# Fitting an antibody to a toxin surface of rings and charges

The site on this Actinomycetaceae toxin posed a problem of mixed chemistry. Aromatic and aliphatic side chains lay among basic residues, beside an acidic loop. A binder had to cover the greasy parts without stripping water from charges that it could not pair.

Target sequence: MAELYIFRSALKHGCSEEDIEKAFFGAVCEIVEQPDPRKVIRLGFDTVGRLLEVGAIVEEDIRVFHAMKARTRYVEEAERRK

Starting antibody Fv: VH: EVQLVESGGGLVQPKGSLKLSCATSGFTFSDYFMHWVRQAPGKDLEWVARIYPKSNNYATYYAASVKDRITISRDDSQSMLYLEMNSLRSEDTAMYYCVRDPLLRSSPSYFFWGQGTTLTVSS VL: EIQMTQTTSSLSASLGDRVTISCRASQDIYNYLNWYQQQPDGAVKLLIYYTSNLQSGVPSRFSGSGSGTDYSLTITNLEQEDIATYFCQQGLVSRLTFGGGTKLEIK

Predicted starting complex, target first:
Amino acid sequence: MAELYIFRSALKHGCSEEDIEKAFFGAVCEIVEQPDPRKVIRLGFDTVGRLLEVGAIVEEDIRVFHAMKARTRYVEEAERRK
Amino acid sequence: EVQLVESGGGLVQPKGSLKLSCATSGFTFSDYFMHWVRQAPGKDLEWVARIYPKSNNYATYYAASVKDRITISRDDSQSMLYLEMNSLRSEDTAMYYCVRDPLLRSSPSYFFWGQGTTLTVSS
Amino acid sequence: EIQMTQTTSSLSASLGDRVTISCRASQDIYNYLNWYQQQPDGAVKLLIYYTSNLQSGVPSRFSGSGSGTDYSLTITNLEQEDIATYFCQQGLVSRLTFGGGTKLEIK
Repeated sequence: MAELYIFRSALKHGCSEEDIEKAFFGAVCEIVEQPDPRKVIRLGFDTVGRLLEVGAIVEEDIRVFHAMKARTRYVEEAERRK
Repeated sequence: EVQLVESGGGLVQPKGSLKLSCATSGFTFSDYFMHWVRQAPGKDLEWVARIYPKSNNYATYYAASVKDRITISRDDSQSMLYLEMNSLRSEDTAMYYCVRDPLLRSSPSYFFWGQGTTLTVSS
Repeated sequence: EIQMTQTTSSLSASLGDRVTISCRASQDIYNYLNWYQQQPDGAVKLLIYYTSNLQSGVPSRFSGSGSGTDYSLTITNLEQEDIATYFCQQGLVSRLTFGGGTKLEIK
């Protein structure tokens, strides 16, 4: 239902649109960085099993502004929130 | 060459109605989000509404200040964007701009603005 | 919503001068910040997109910089044609918001 729009900045670290979509919608963890506008970091696996961090603004649609291989700080943050 | 040409502005009485048009050319109109943005005399620019492409079922969103009085619509076969305004008030007096949003899934672009059309609601 | 603030509403400068116009966002906008030139008749021209990218056809004497919440437009070697109002706009969220503008006048 929610449409996903990938900003050019999310493509600069070599993640494809397909990988970003898979990692975002199949995410294993979501960190809410800010409630308004709702800003999230999702951790999810791409099509070849790499863990990605995907940063998005979530409104009536989903605006992905950032994507790359997950950095340690977000993995640790996700573990702290378990 | 990308062109956005607004028309349909003019003088209207309070509580009246008006429909603004934006004729577009030089790009694949059906791929783009479109906005209307306005500026009252001596005031800041204010976002009014946006409409999504067919791939998003033409979803529409409005600023709270205009909700329920204004309808944004599009005709992809004619490459036209519209803003229908009802129950007009003096605060609706402004220059209205048609704006193309650069957010596309597959193609780089940037915000593109029309030259604007003026709506005056008599007081 | 994301508020955009330009604290300087008007500026006077001489031909050949260098001026800097500031814009502040109420929260981080990740460099999704655009600068526009608005003529007295209302015509709006994009100058800079994504903080520092110069739009095609814009003279190289225009430049943009910034990050986080703080952004700047710099115009060097001012020319008569630069008399206009300059405003910033964030493009991170779908509800577009704009700075109040800075009117530039040449002495």

Numbering runs sequentially along each chain, and binder residues carry the prefix VH or VL. All structures and outcomes here were computed, and none was checked by experiment. Each design was compared with the baseline, the best design up to that point.

## The aromatic patch around target Y5 and F7

The first design combined VH F33->N and VH P108->L. VH F33, in CDR-H1, had rested against target Y5, while VH P108, in CDR-H3, only grazed target R8. The result was likely on par with the baseline, and neither substitution was kept. VH N33 just brushed target D61, VH L108 made no lasting contact, and VH R105 lost its hydrogen bond to the backbone of target L4. The ring at VH 33 seemed dispensable, at least in this pairing.

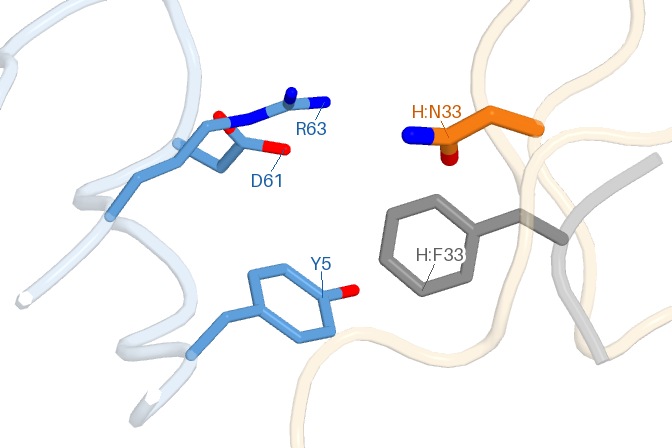
VH F33->N near target Y5, D61 and R63, with the old side chain gray, the new one orange and target residues blue. In every panel, a dashed line is a polar contact in that particular model; the discussion ignores those that don't recur across predictions.

In CDR-L1, VL Y32->Q replaced a ring that lay against target F7 and S9 and hydrogen-bonded to the side chain and backbone of S9. Carrying it, the binder was probably stronger, and this design became the baseline. VL Q32 retained only the packing on F7, so the contacts did not explain the gain.

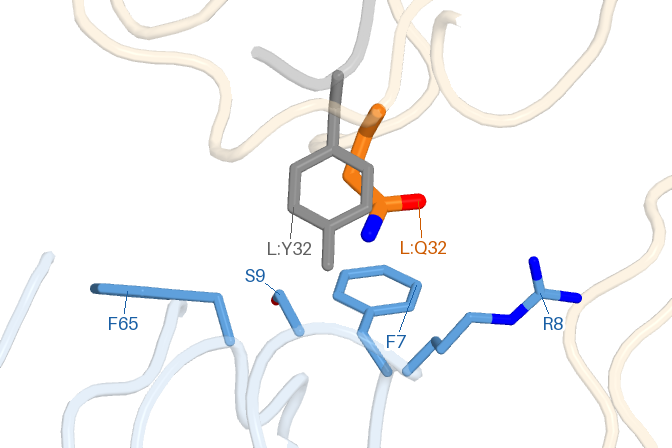
VL Y32->Q beside target F7, R8, S9 and F65.

VL Y30->L came together with VL L92->E. VL Y30, in CDR-L1, had leaned on target F65. VL L92, in CDR-L3, had nestled among target F7, I57 and F65, with a backbone hydrogen bond to R63. The complex was predicted to form far less readily, and the pair was dropped. No reliable binding position emerged. Burying a carboxylate among hydrophobic side chains was a plausible cause, although the two substitutions were not separated.

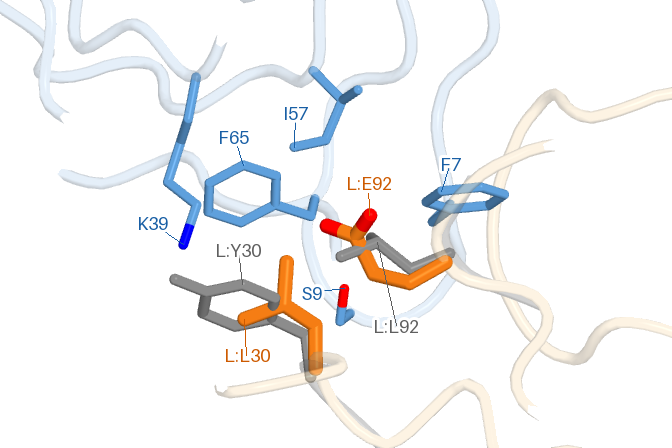
VL L92->E and VL Y30->L laid onto the earlier design's pose, with target F7, K39, I57 and F65.

The next design paired VH L103->N, in CDR-H3, with VL Y50->L, in CDR-L2. The leucine had packed against target Y5, F7 and R63, and the tyrosine against target R8 and S9. Predicted affinity decreased, so the baseline stood. VH N103 only skimmed Y5, and VL L50 had no stable contact. VH L104 settled onto Y5 and the VL G91 backbone bonded to R63, but these gains apparently could not repay the lost packing.

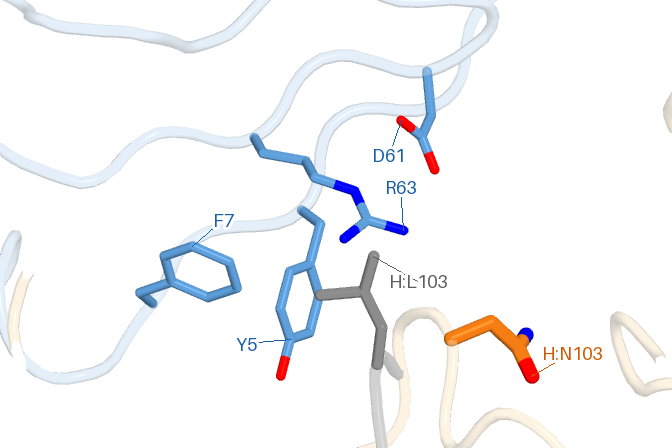
VH L103->N with target Y5, F7, D61 and R63.

## CDR-L1 and CDR-L3 near target F65 and P37

VL Y30->W enlarged the ring resting on target F65. Bearing this substitution, the binder was expected to bind less strongly, and tyrosine stayed. The tryptophan reached target H66 as well as F65, and hydrogen bonds appeared to target K39, S9 and R63. However, VL L92 came off target F7 and VL Y50 off target R8. The bulkier ring may have shifted its neighbours out of useful packing.

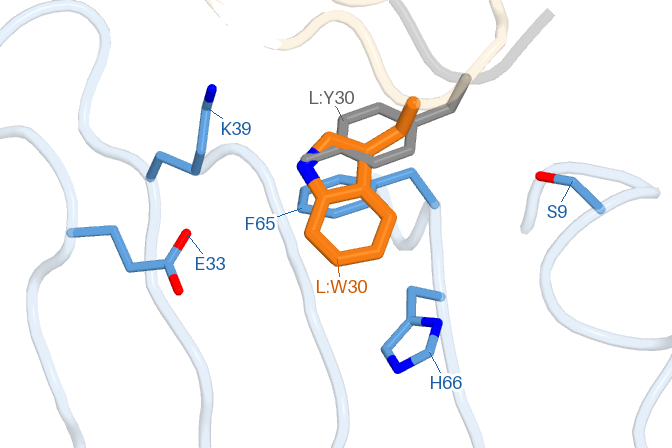
VL Y30->W among target S9, K39, F65 and H66.

VH F29->S and VL V93->T followed. VH F29, in CDR-H1, had no regular contact with the target, while VL V93, in CDR-L3, sat against target P37. This was likely a better binder, and both substitutions entered the baseline. VH S29 remained out of contact and VL T93 still sat on P37. Threonine keeps the branched shape of valine while adding a hydroxyl, but the contacts revealed no reason for the improvement.

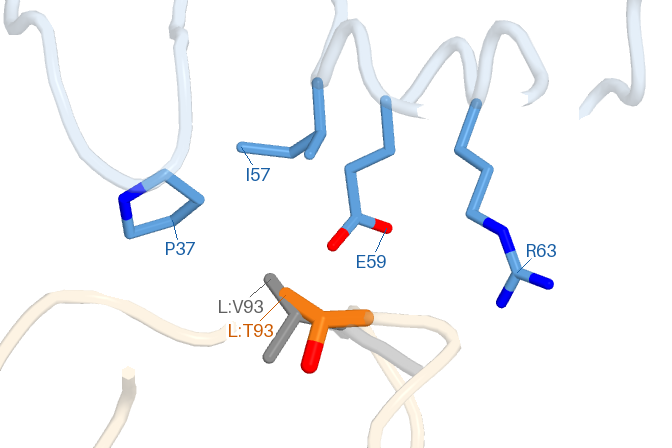
VL V93->T near target P37, I57, E59 and R63.

## The VH loops around target Y5

VH R105->L altered a CDR-H3 arginine that packed on target Y5, hydrogen-bonded to the target L4 backbone and formed a salt bridge with target E21. With leucine there, the binder was probably much weaker, and arginine was retained. VH L105 still met Y5 but could make neither polar interaction, and VH L103 slipped off Y5. The arginine may have helped hold this loop against the target.

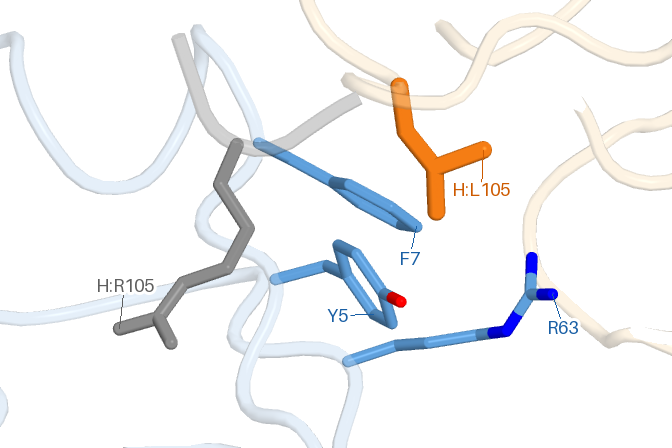
VH R105->L near target Y5, F7 and R63, with the old binder laid onto the new pose.

VH L103->G removed the side chain lying across target Y5, F7 and R63. The modelled complex formed less readily, leaving the baseline unchanged. The glycine made no persistent contact, and VH L104 moved onto Y5 and F7. This neighbour seemed an incomplete substitute, and the added backbone flexibility may also have carried a cost.

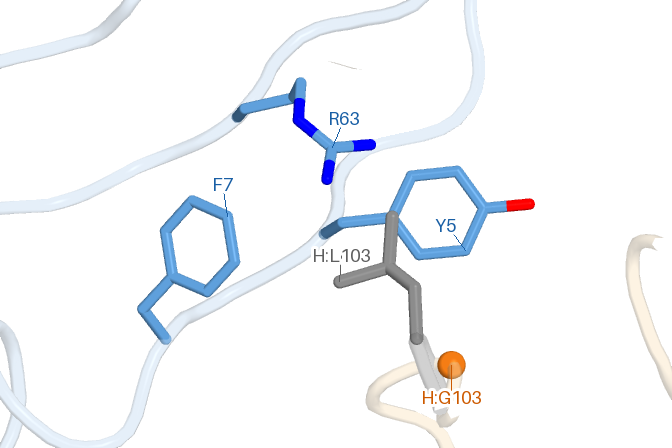
VH L103->G opposite target Y5, F7 and R63.

VH P53->K, in CDR-H2, and VH L104->G, in CDR-H3, changed residues that had no consistent contact with the target in the baseline. Predicted affinity increased, and both were carried forward. Each new residue only grazed target Y5. Elsewhere, VH N56 gained a hydrogen bond to target E3, while VH R105 lost its salt bridge with target E21. The loops may have settled differently, though neither substitution could be credited alone.

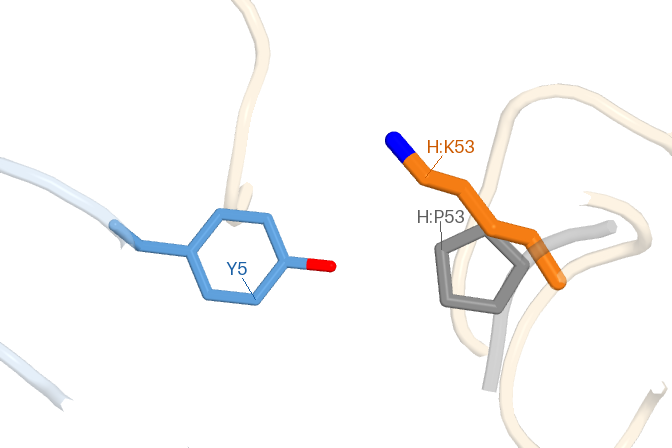
VH P53->K beside target Y5.

## The VL loops from target R8 to the acidic loop

VL Y50->R was combined with VL G91->F. The tyrosine had packed on target R8 and hydrogen-bonded to the target S9 backbone, while the CDR-L3 glycine lightly touched target F7 and R63. The binder was predicted to bind more strongly and became the baseline. VL F91 packed on F7 and bonded to R63 through its backbone, and VL Q32 gained a hydrogen bond to S9. VL R50 lay against R8 despite their shared positive charge. Arginines can stack, but the added aromatic packing was the simpler, unproven explanation.

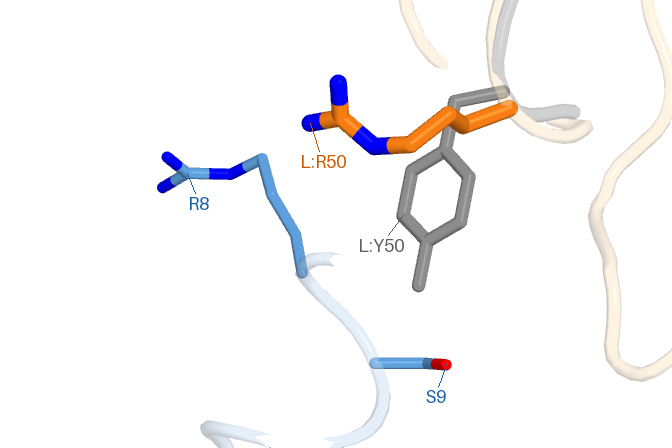
VL Y50->R next to target R8 and S9.

VL Y30->N and VL S94->N came next. VL Y30 now packed on target K39 and F65 and hydrogen-bonded to K39. VL S94, in CDR-L3, hydrogen-bonded to target E59 and E60. This was likely a far poorer binder, and it was discarded. VL N30 kept F65 but lost K39. VL N94 held its backbone bond to E59, packed on E59 and R63, and hydrogen-bonded to target E60, D61 and R63. Those new bonds may not have offset the cost of shedding water or of losing the tyrosine.

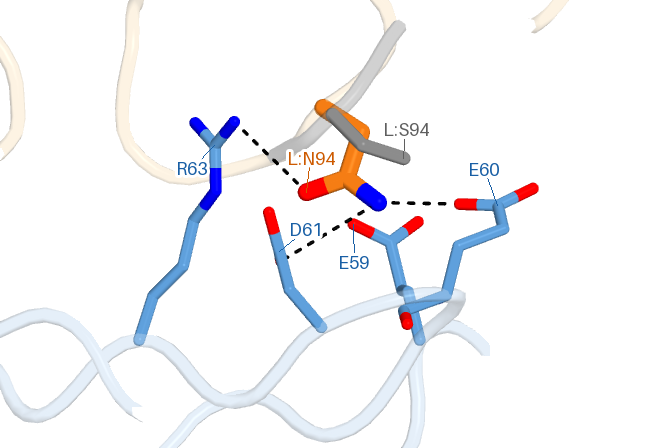
VL S94->N among target E59, E60, D61 and R63.

## The surface around target F7 and R63

VH L103->S put a small polar residue where leucine covered target Y5, F7 and R63. The binder was probably weaker, so leucine remained. Serine scarcely reached Y5, VL L92 lost target F7, and VL S94 lost its bond to target E60. A backbone bond to R63 passed from VL T93 to VL L92, and VH S55 bonded to target E3. Serine was presumably too small and polar to cover the rings.

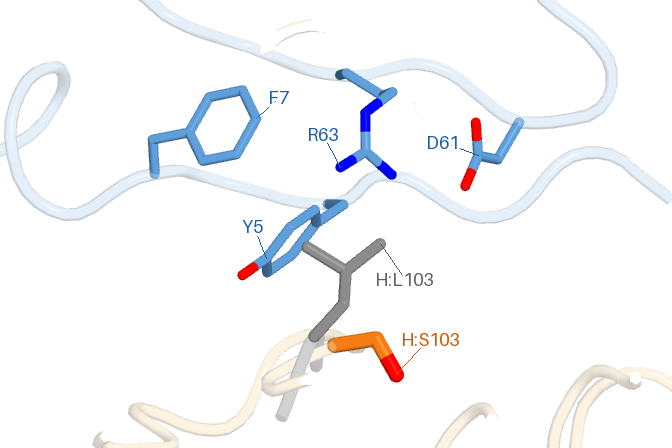
VH L103->S facing target Y5, F7, D61 and R63.

VH L103->R and VL L92->E placed charges at both leucines, the first on target Y5, F7 and R63 and the second on target F7, I57 and F65. The complex was expected to form far less readily, and neither was kept. As in the earlier design with VL E92, no dependable binding position was found. That cast suspicion on the glutamate, although arginine near target R63 could also have been costly.

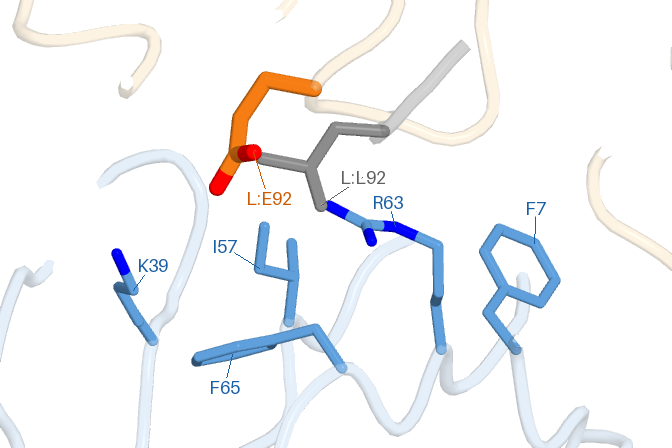
VL L92->E with target F7, K39, I57, R63 and F65.

VH Y52->L accompanied VL F91->N. The CDR-H2 tyrosine had packed against and hydrogen-bonded to target D61, and the phenylalanine had packed on target F7 with a backbone bond to R63. Computed affinity decreased, and the baseline held. VH L52 lost contact, VL N91 only brushed F7 and R63, and VL Q32 released target S9. VH R50 gained a salt bridge with D61 but also approached the positive R63. Losing either ring could have accounted for the decline.

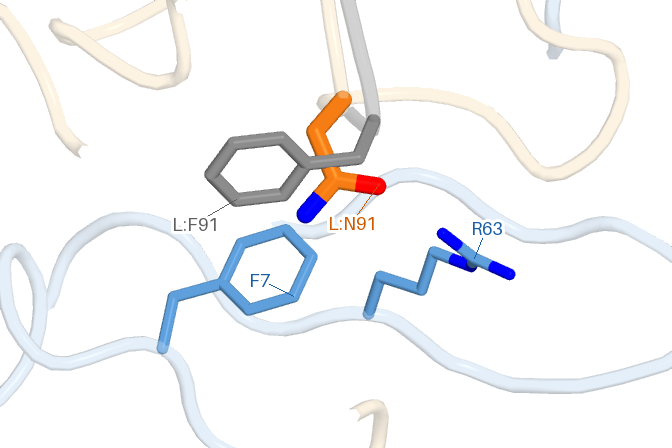
VL F91->N beside target F7 and R63.

VH L103->F offered a larger hydrophobic side chain in place of the leucine on target Y5, F7 and R63. The binder was predicted to bind less strongly, and the substitution was not adopted. Phenylalanine touched the same residues, so the contacts alone gave no explanation. Together with the other variants here, it suggested that shape mattered as well as hydrophobicity.

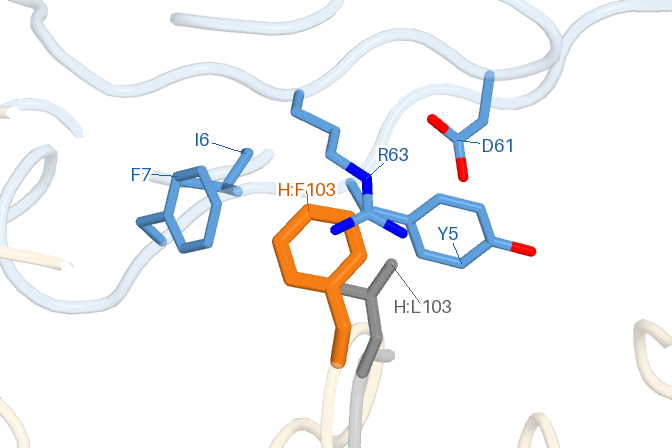
VH L103->F against target Y5, F7, D61 and R63.

## The whole interface

The best design carried VH F29->S, P53->K and L104->G, with VL Y32->Q, Y50->R, G91->F and V93->T. It was predicted to bind far better than the starting antibody, with a confidently modelled interface.

Its sequence: VH: EVQLVESGGGLVQPKGSLKLSCATSGFTSSDYFMHWVRQAPGKDLEWVARIYKKSNNYATYYAASVKDRITISRDDSQSMLYLEMNSLRSEDTAMYYCVRDPLGRSSPSYFFWGQGTTLTVSS VL: EIQMTQTTSSLSASLGDRVTISCRASQDIYNQLNWYQQQPDGAVKLLIYRTSNLQSGVPSRFSGSGSGTDYSLTITNLEQEDIATYFCQQFLTSRLTFGGGTKLEIK

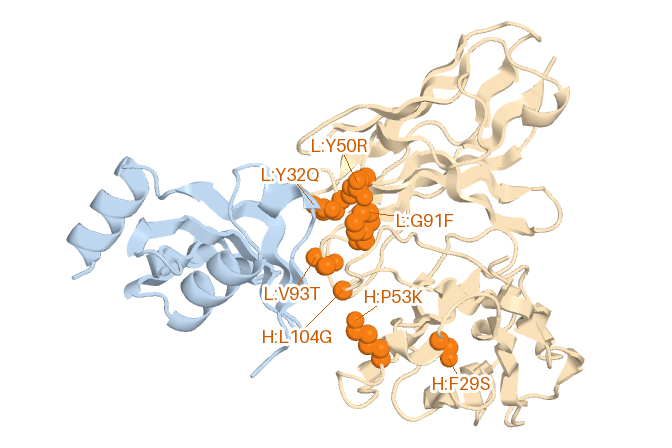
The whole final complex, with the target pale blue, the binder pale orange and side chains that differ from the start as orange spheres.

The predictions favored close-fitting nonpolar cover for the target's aromatic patch: leucine at VH 103 over Y5, F7 and R63, leucine at VL 92 among F7, I57 and F65, and probably phenylalanine at VL 91 on F7. Around this core, they favored tyrosine at VL 30 for target K39 and F65, and glutamine at VL 32 for target F7 and S9. Arginine was preferred to leucine at VH 105, although its salt bridge did not persist.

The target's acidic loop was met by hydrogen-bond donors and a positive charge, with VL S94 at E59 and E60, VH Y52 at D61 and VH R50 at E60. None of these was tested alone. The predictions disfavored smaller, polar or bulkier replacements for VH L103, tryptophan at VL 30 and, most sharply, designs that put charge into the hydrophobic core.